# Substitution series on a nanobody against a VRR-NUC domain-containing protein

Target, VRR-NUC domain-containing protein: MSIFETVPAKPRKPCIPSEHEDQVALIQWFDMQYPSLRGRLAACPNGGQRNAVVAAKLKAEGVRAGYPDLNLLTPRHGFAGLFIELKRERGGALQSDQADWLDWLNEQGFMAVVCKGFEAAKEAITNYLATTENHRGEPK

Starting nanobody, numbered sequentially along the chain: QLQLVESGGGLVQAGGSMRLSCAASGTIRSYVIGWHRQAPGKQRELVAKIFGELTDYDDSVKGRFTISRDNTKNTVYLQMNSLKVEDTAVYYCAARRPWDEEPAYWGQGTQVTVSS

Predicted structure:
């Protein structure tokens, strides 16, 4: 599997983590695995249940529906950075506003991809940060 | 909607070279562009793909084929060197979003025939 493809979600045990659980694990893994880039895998907090007053305030402040969950803005492979839409391993569907954002980001010169679960996102980041000279594999 | 038109196919002697072109009707920046081929009686197979500066190749063509792109012309090329009779096929250009499993757009194909 090449370094520019979305890694397919791996089958998991019957207990499927939430997007929140996967995202927390991913952030913790990233900061440990890449100390020179610690803190640079950043989240946009687009989700969560909110009352109508809070939702209206955040929308007025520029929170945008469908904007990707995570970004890593270090250039690689001719891309200006990496954006990840994180979905659960099963049941996570890509919504139209999410697809529109990913398409627009790709047009702007970013690598914008969908990852289903922690392992897929870990693989995507690992491949994004790997050099092409050693990609025969992807890291590991 | 993206339209893809292949050109550059034809007859070539074994050991020879040929370059295929895939001209797109619009920007290809957001797509993984792939060259696929289908030999008579065989299933269509991915030969090479490009996204940004990233490229990847089927093992059967590594070292002989090179995929490249010209963003100013919205065109992707397949340079085929050291051609073998088994490279004979119809070659198709296809465009896929990175998150999709299958291409959304296909060209009509161009015939490549390698004679011994």
């Amino acid at each position: 599997m090449s370094i520019f493809e979305t890694v397919p979600a791996k089958p998991r045990k019957p207990c499927i983590p939430s997007e929140h659980e996967d995202q927390v694990a991913l952030i913790q893994w990233f900061d440990m695995q890449y100390p020179s880039l610690r803190g640079r895998l950043a989240a946009c907090p687009n989700g969560g249940q909110r009352n109508a007053v809070v939702a209206a305030k955040l929308k007025a402040e520029g929170v945008r529906a469908g904007y990707p969950d995570l970004n890593l803005l270090t250039p690689r492979h001719g891309f200006a950075g990496l954006f990840i839409e994180l979905k659960r391993e099963r049941g996570g569907a890509l919504q139209s506003d999410q697809a529109d954002w990913l398409d627009w980001l790709n047009e702007q010169g970013f690598m914008a991809v969908v990852c289903k679960g922690f392992e897929a996102a870990k693989e995507a980041i690992t491949n994004y940060l790997a050099t092409t000279e050693n990609h025969r594999g992807e890291p590991k | 909607q993206l339209q893809l038109v292949e050109s550059g196919g034809g007859l070539v002697q074994a050991g020879g070279s040929m370059r295929l072109s895939c001209a797109a009707s619009g920007t290809i920046r957001s797509y993984v562009i792939g060259w696929h081929r289908q030999a008579p009686g065989k299933q269509r197979e991915l030969v090479a793909k490009i996204f940004g500066e990233l490229t990847d190749y089927d093992d059967s063509v590594k070292g002989r084929f090179t995929i490249s792109r010209d963003n100013t012309k919205n065109t992707v090329y397949l340079q085929m060197n050291s051609l073998k009779v088994e490279d004979t096929a119809v070659y198709y250009c296809a465009a896929r979003r990175p998150w999709d499993e299958e291409p959304a757009y296909w060209g009509q194909g161009t015939q490549v025939t390698v004679s011994s």

All structures were predicted, and effects on binding were estimated from their computed interfaces rather than measured.

## 1. F51M

Binder F51, in CDR2, rested against the target's F4, F79 and M111. With methionine in its place, predicted binding was reduced, and the starting design remained the reference. The variant could not be placed reliably on the target. A flexible thioether probably matched this hydrophobic cluster less well than a flat, rigid ring.

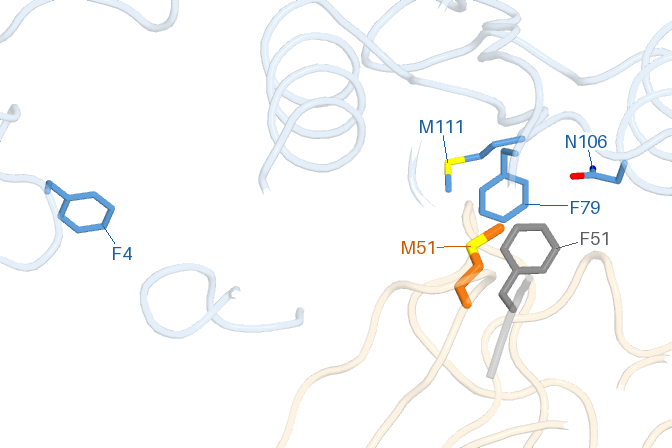
F51M near target F4, F79, N106 and M111, with the old side chain in gray, the new one in orange and target residues in blue. Only one of the repeated predictions is pictured each time, with dashes for its possible hydrogen bonds; the text goes by what most predictions agree on, which may be fewer bonds.

## 2. R29T/L54Y/T55M/W99L

In CDR1, R29 touched target E107 and hydrogen-bonded to its backbone. In CDR2, L54 contacted target I3, F4, H77 and F79, while T55 grazed F4. In CDR3, W99 lay against target L94, L102, D103 and V114.

Predicted affinity fell sharply, and no dependable pose emerged. Altering two hydrophobic contact sites at once may have been too disruptive, but this variant could not apportion the loss.

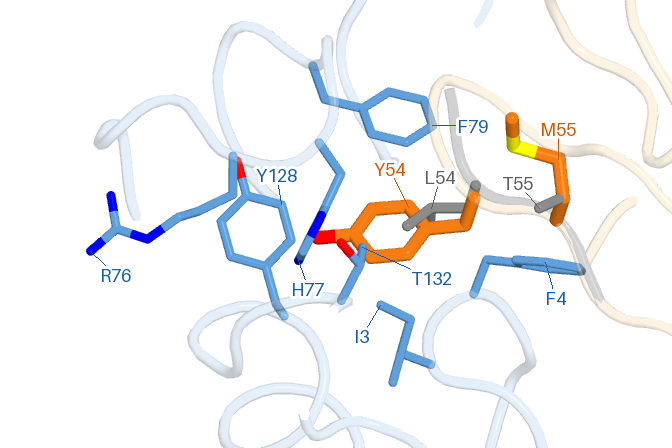
L54Y and T55M, overlaid on the earlier design's pose, near target I3, F4, H77 and F79.

## 3. D56N

D56 in CDR2 made only glancing contact with target S2 and F4. Exchanging its carboxylate for an amide left predicted binding essentially unchanged, and the reference was kept. N56 had no persistent partner, although binder E53 gained a hydrogen bond to the backbone of target G78. The negative charge at position 56 appeared to contribute little.

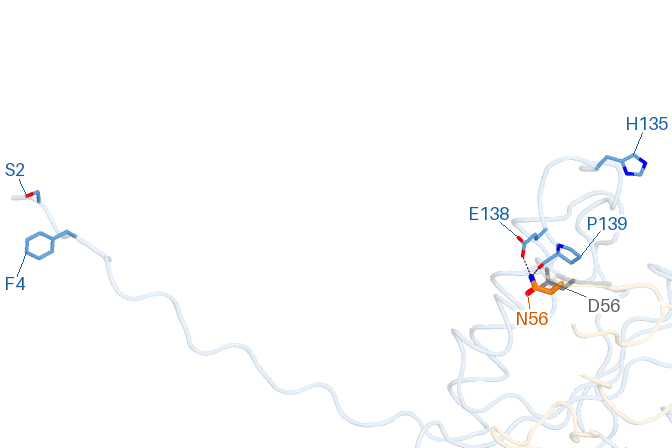
D56N with target S2, F4, H135, E138 and P139.

## 4. L54Y

Here the CDR2 leucine that met target I3, F4, H77 and F79 was replaced on its own. The predicted effect was strongly negative, and the binding mode became uncertain. Tyrosine's bulk and polar hydroxyl may have fitted this largely nonpolar site poorly. This substitution alone could have accounted for the loss in variant 2, though that did not clear the other three.

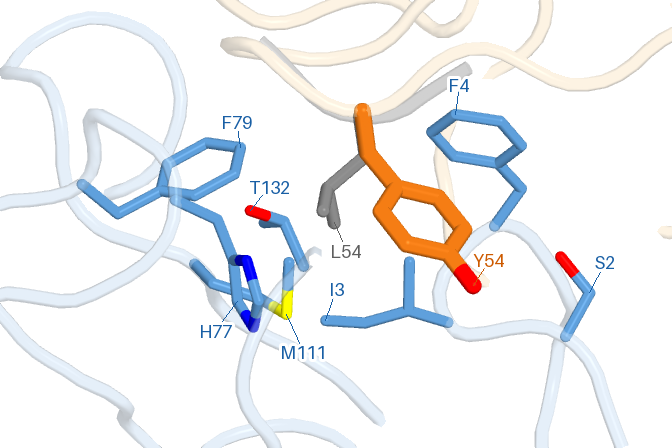
L54Y among target I3, F4, H77, F79 and M111.

## 5. D56S

Serine shortened and neutralized binder D56, which had brushed target S2 and F4. Predicted affinity stayed about level, so the substitution was not adopted. S56 formed no lasting contact, suggesting that side-chain length mattered little at this edge of the interface.

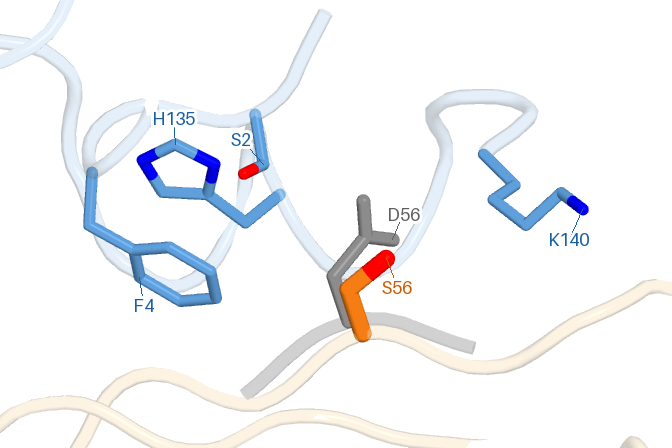
D56S with target S2, F4, H135 and K140.

## 6. D56T

The same binder aspartate, only marginally in reach of target S2 and F4, became the β-branched threonine. The predicted effect was neutral, and D56 stayed. Threonine also failed to engage the target consistently. Together, the three replacements implied that small polar residues were interchangeable here.

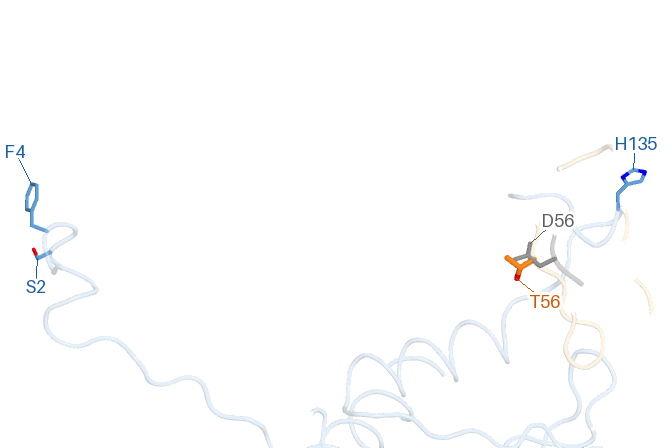
D56T with target S2, F4 and H135.

## 7. W99Y

The indole of W99 in CDR3 covered target L94, the helix residues L102 and D103, and the strand residue V114. Predicted binding improved with tyrosine, and this variant became the reference.

Y99 kept those partners, also reached target A99 and formed a hydrogen bond to D103. Binder P98 gained contact with target N106, binder R29 moved its packing from target E107 to Q108, and binder R96 lost its salt bridge to target E5. Tyrosine likely suited the site because its ring could cover the aliphatic side chains while the residue also bonded to the adjacent aspartate.

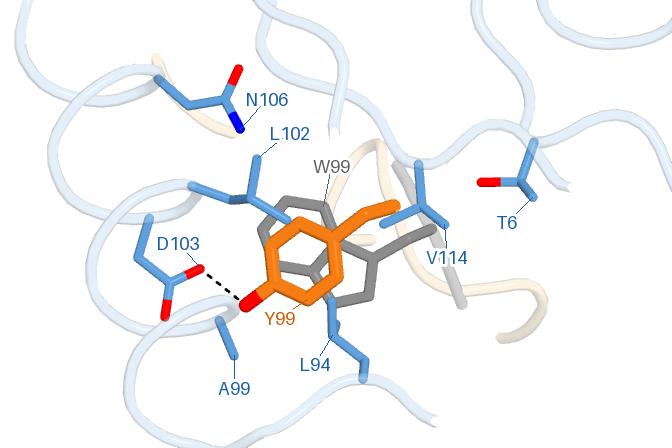
W99Y among target L94, A99, L102, D103, N106 and V114.

## 8. K49G/L54N/D56N/R97K

In CDR2, K49 leaned on target F4 and formed a salt bridge with E5, L54 met target I3, F4 and H77, and D56 skimmed target S2 and F4. R97 in CDR3 was paired with target D103.

This variant was far inferior by the score and gave no trustworthy pose. Removing the lysine side chain, making position 54 polar or replacing the guanidinium group could each have contributed. D56N, neutral by itself earlier, seemed the least likely cause.

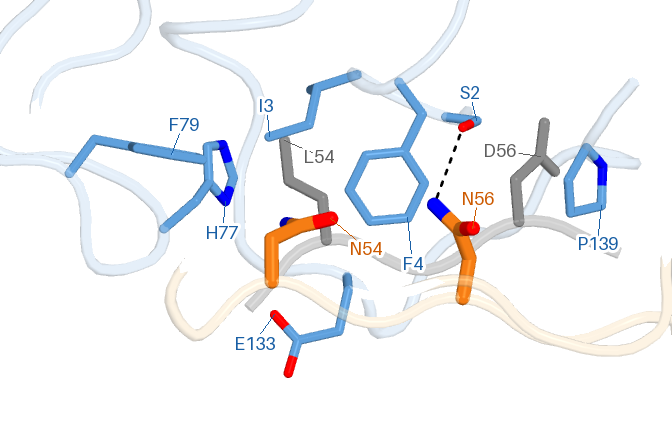
L54N and D56N near target S2, I3, F4, H77 and F79.

## 9. R29I

In the reference, R29 of CDR1 lay along target Q108 and G109. Predicted binding was about the same with isoleucine, and the reference stood. I29 only grazed target N106 and E107, while the pose shifted and binder L54 gained contact with target H135. The long, charged side chain seemed dispensable, or else the shift made up for its loss.

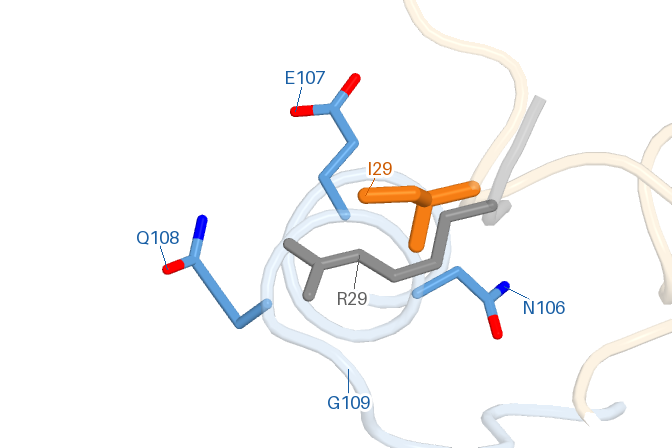
R29I beside target N106, E107, Q108 and G109.

## 10. F51M

This substitution was repeated with Y99 present, where binder F51 still contacted target F4, F79 and M111. Predicted affinity was much lower. Of those partners M51 retained only F79, and binder R29 also lost target Q108. As in variant 1, hydrophobicity alone appeared insufficient, and the broad aromatic face was probably needed to span the patch.

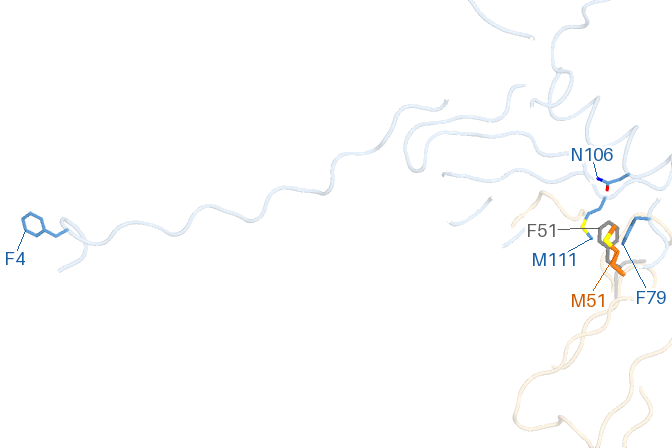
F51M with target F4, F79, N106 and M111.

## 11. K49H/D56Y/P98V/Y99M

Binder K49 touched target F4 and paired with E5, while binder D56 lightly met S2 and F4. In CDR3, P98 contacted target N106, and Y99 covered target L94, A99, L102, D103 and V114, hydrogen-bonding to D103. The combined predicted effect was negative.

H49 and Y56 both contacted target S2, the histidine with a hydrogen bond, and V98 added target V113. M99 kept L94, L102 and D103 but lost A99, V114 and the hydrogen bond, and the salt bridge from binder R97 to target D103 disappeared. The new contacts probably did not repay the polar interactions lost at D103 and E5, although no substitution was isolated.

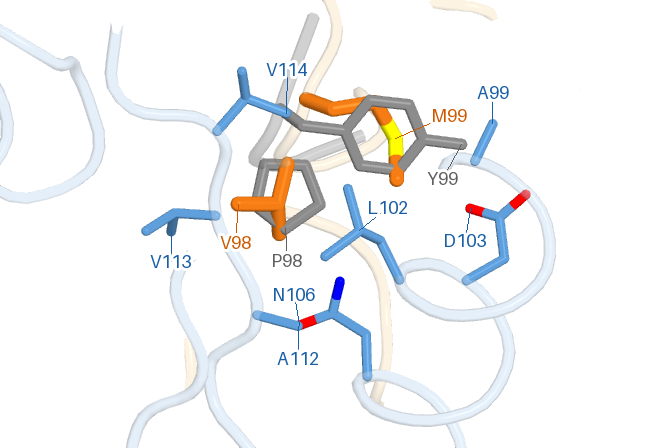
Y99M and P98V near target L102, D103, N106, V113 and V114.

## 12. R96L

R96 in CDR3, no longer paired with target E5, made just a faint contact with target F4. Leucine produced no appreciable change in predicted affinity and was not kept. L96 found no regular partner, and binder R29 lost its contact with target Q108. Neither lost contact appeared to carry much weight.

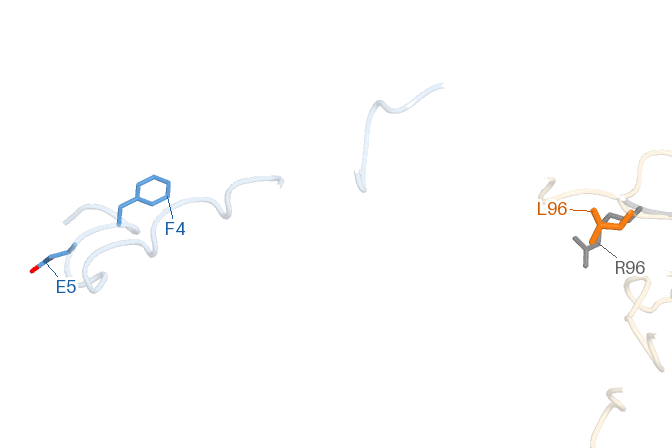
R96L with target F4 and E5.

## 13. S30Y

The small S30 of CDR1 sat against N106 and E107 on the target helix. Predicted binding was greatly reduced by tyrosine. No pose was certain enough to show new contacts, but a large ring so near the helix plausibly obstructed the approach of CDR1.

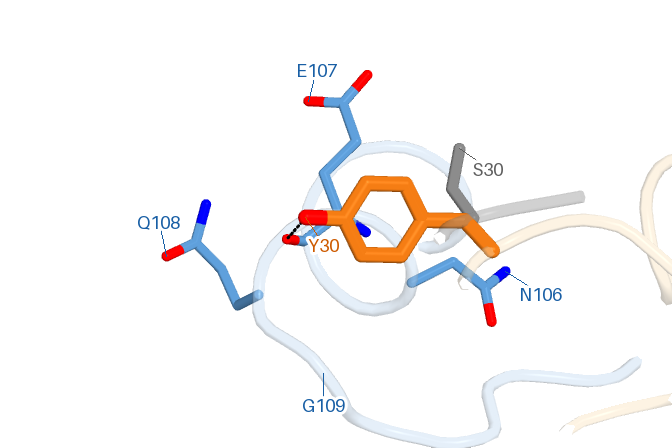
S30Y beside target N106, E107, Q108 and G109.

## 14. I33M

I33 in CDR1 had no consistent contact with the target. The methionine variant was superior by the score and became the reference, now carrying I33M/W99Y. M33 did not engage the target either, and the only contact change was that binder R29 left target Q108. The contacts did not explain the gain, though an indirect effect on the nanobody's own loop packing was possible.

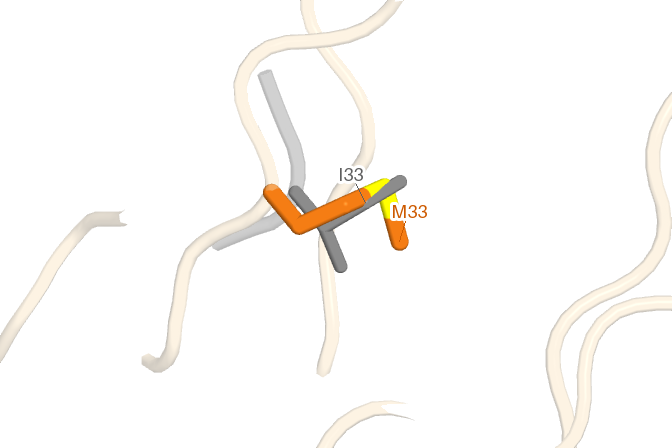
I33M, with no target residue close enough to be drawn.

## 15. L54V

In this reference, L54 of CDR2 rested on target H77 alone. Predicted affinity fell when it was shortened to valine. V54 still touched H77, and binder R29 gained target G109, so no lost partner accounted for the decline. The shorter, β-branched side chain may have filled the space less snugly.

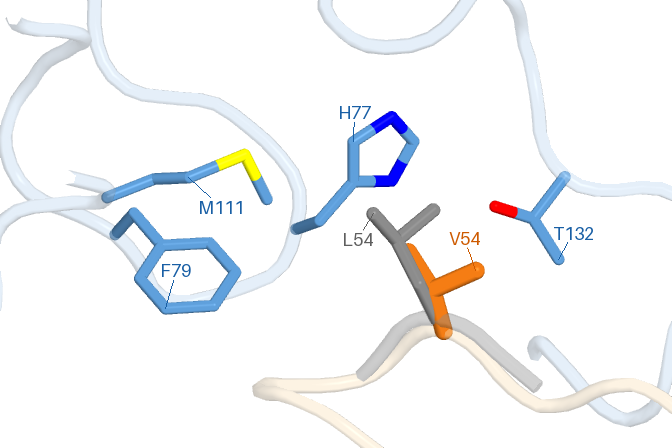
L54V near target H77, F79, M111 and T132.

## 16. R29I/S30G/T55I/E101D

Binder R29 hydrogen-bonded to the backbone of target E107, and S30 lay against target N106 and E107. T55 in CDR2 and E101 in CDR3 had no stable target partners. Predicted affinity rose, and all four substitutions entered the reference.

The pose shifted, with binder I29 and T27 settling against target E107 and binder L54 reaching target H135. G30 only skimmed N106 and E107, while I55 and D101 remained without sustained contacts. Glycine may have let CDR1 sit more comfortably along the helix. No single substitution could be credited, however, and R29I alone had been neutral on an earlier reference.

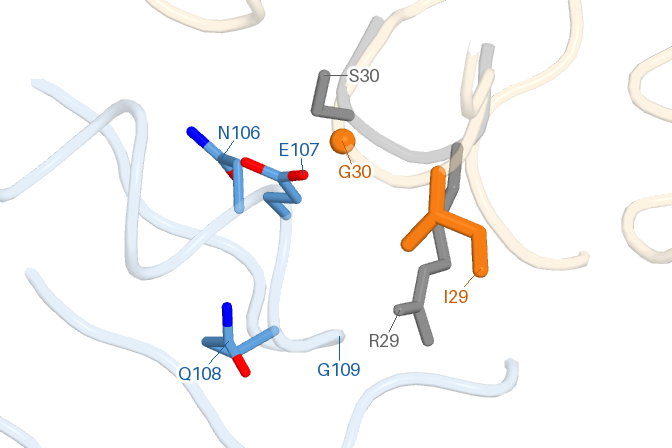
R29I and S30G beside target N106, E107, Q108 and G109.

## 17. G30N

Binder G30, lacking a side chain, made minimal contact with target N106 and E107. Asparagine had a large negative predicted effect. N30 pressed against both residues, but binder T27 and I29 lost their hold on E107. Taken with S30Y, this suggested that a side chain larger than serine propped CDR1 away from the helix, costing more than its own contacts supplied.

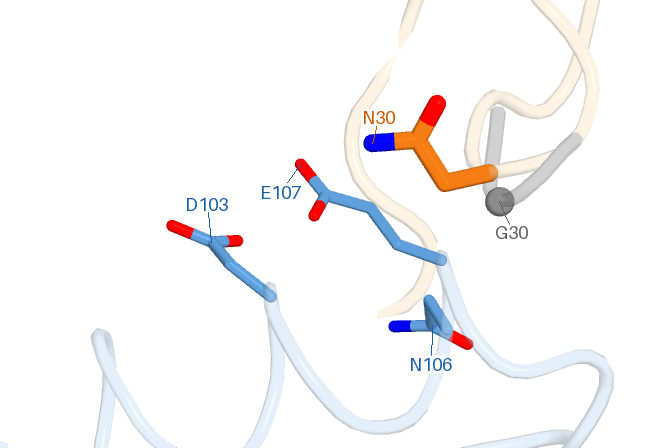
G30N with target D103, N106 and E107.

## 18. L54F

Binder L54 now contacted the target loop residues H77, H135 and G137. With phenylalanine, predicted affinity was lower, and leucine was retained. F54 kept H77 and H135, lost G137 and reached target F79 and M111 as the pose shifted. The ring may have crowded the patch already used by binder F51. Since tyrosine and valine had also done worse, leucine's size and shape seemed the closest match.

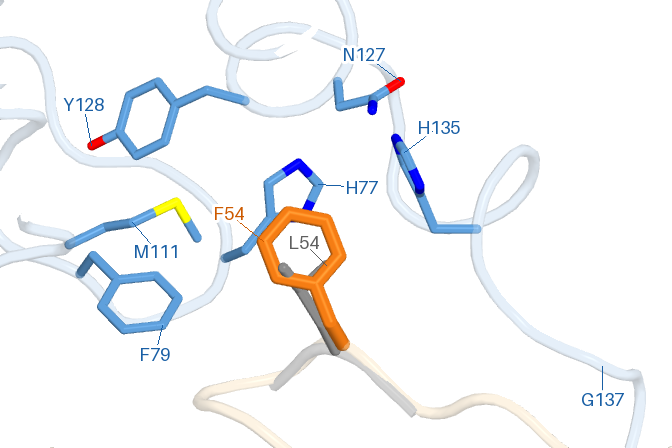
L54F among target H77, F79, M111, H135 and G137.

## Best design and what the predictions favored

The best design was variant 16, which carried R29I/S30G/I33M/T55I/W99Y/E101D relative to the start. Its predicted binding was much improved over the starting design, and its interface was modelled with confidence.

Final sequence: QLQLVESGGGLVQAGGSMRLSCAASGTIIGYVMGWHRQAPGKQRELVAKIFGELIDYDDSVKGRFTISRDNTKNTVYLQMNSLKVEDTAVYYCAARRPYDDEPAYWGQGTQVTVSS

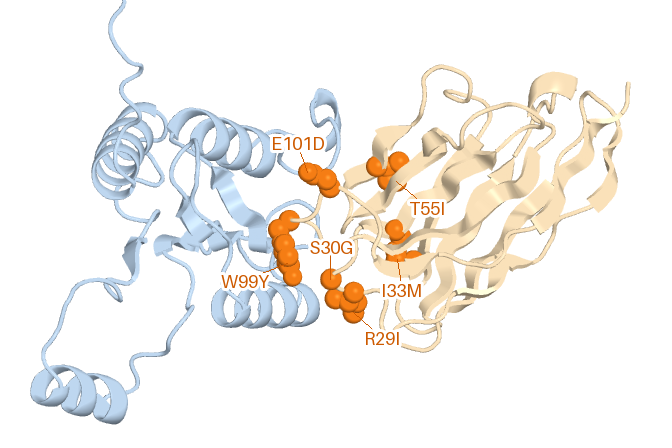
The whole final complex, with the target in pale blue, the binder in pale orange and side chains that differ from the start as orange spheres.

The predictions favored a binder with two aromatic anchors. In CDR3, tyrosine at position 99 covered target L94, L102, V113 and V114 and hydrogen-bonded to D103. Beside it, binder R97 formed a salt bridge to the same aspartate, and P98 met target N106. In CDR2, phenylalanine at 51 lay on target F79 and M111, while leucine at 54 fitted against target H77, H135 and G137. Binder E53 added a backbone hydrogen bond with target H77, and binder K49 paired with target E138, although positions 49, 53, 97 and 98 were never varied alone.

In CDR1, the predictions favored a very small residue at 30, with T27 and I29 against target E107, and methionine at 33 despite its lack of direct contact. Positions 29, 56 and 96 tolerated the single substitutions tried on earlier references. The changes to avoid for predicted affinity were methionine in place of the ring at 51, an aromatic or shorter side chain at 54, and anything as large as asparagine at 30.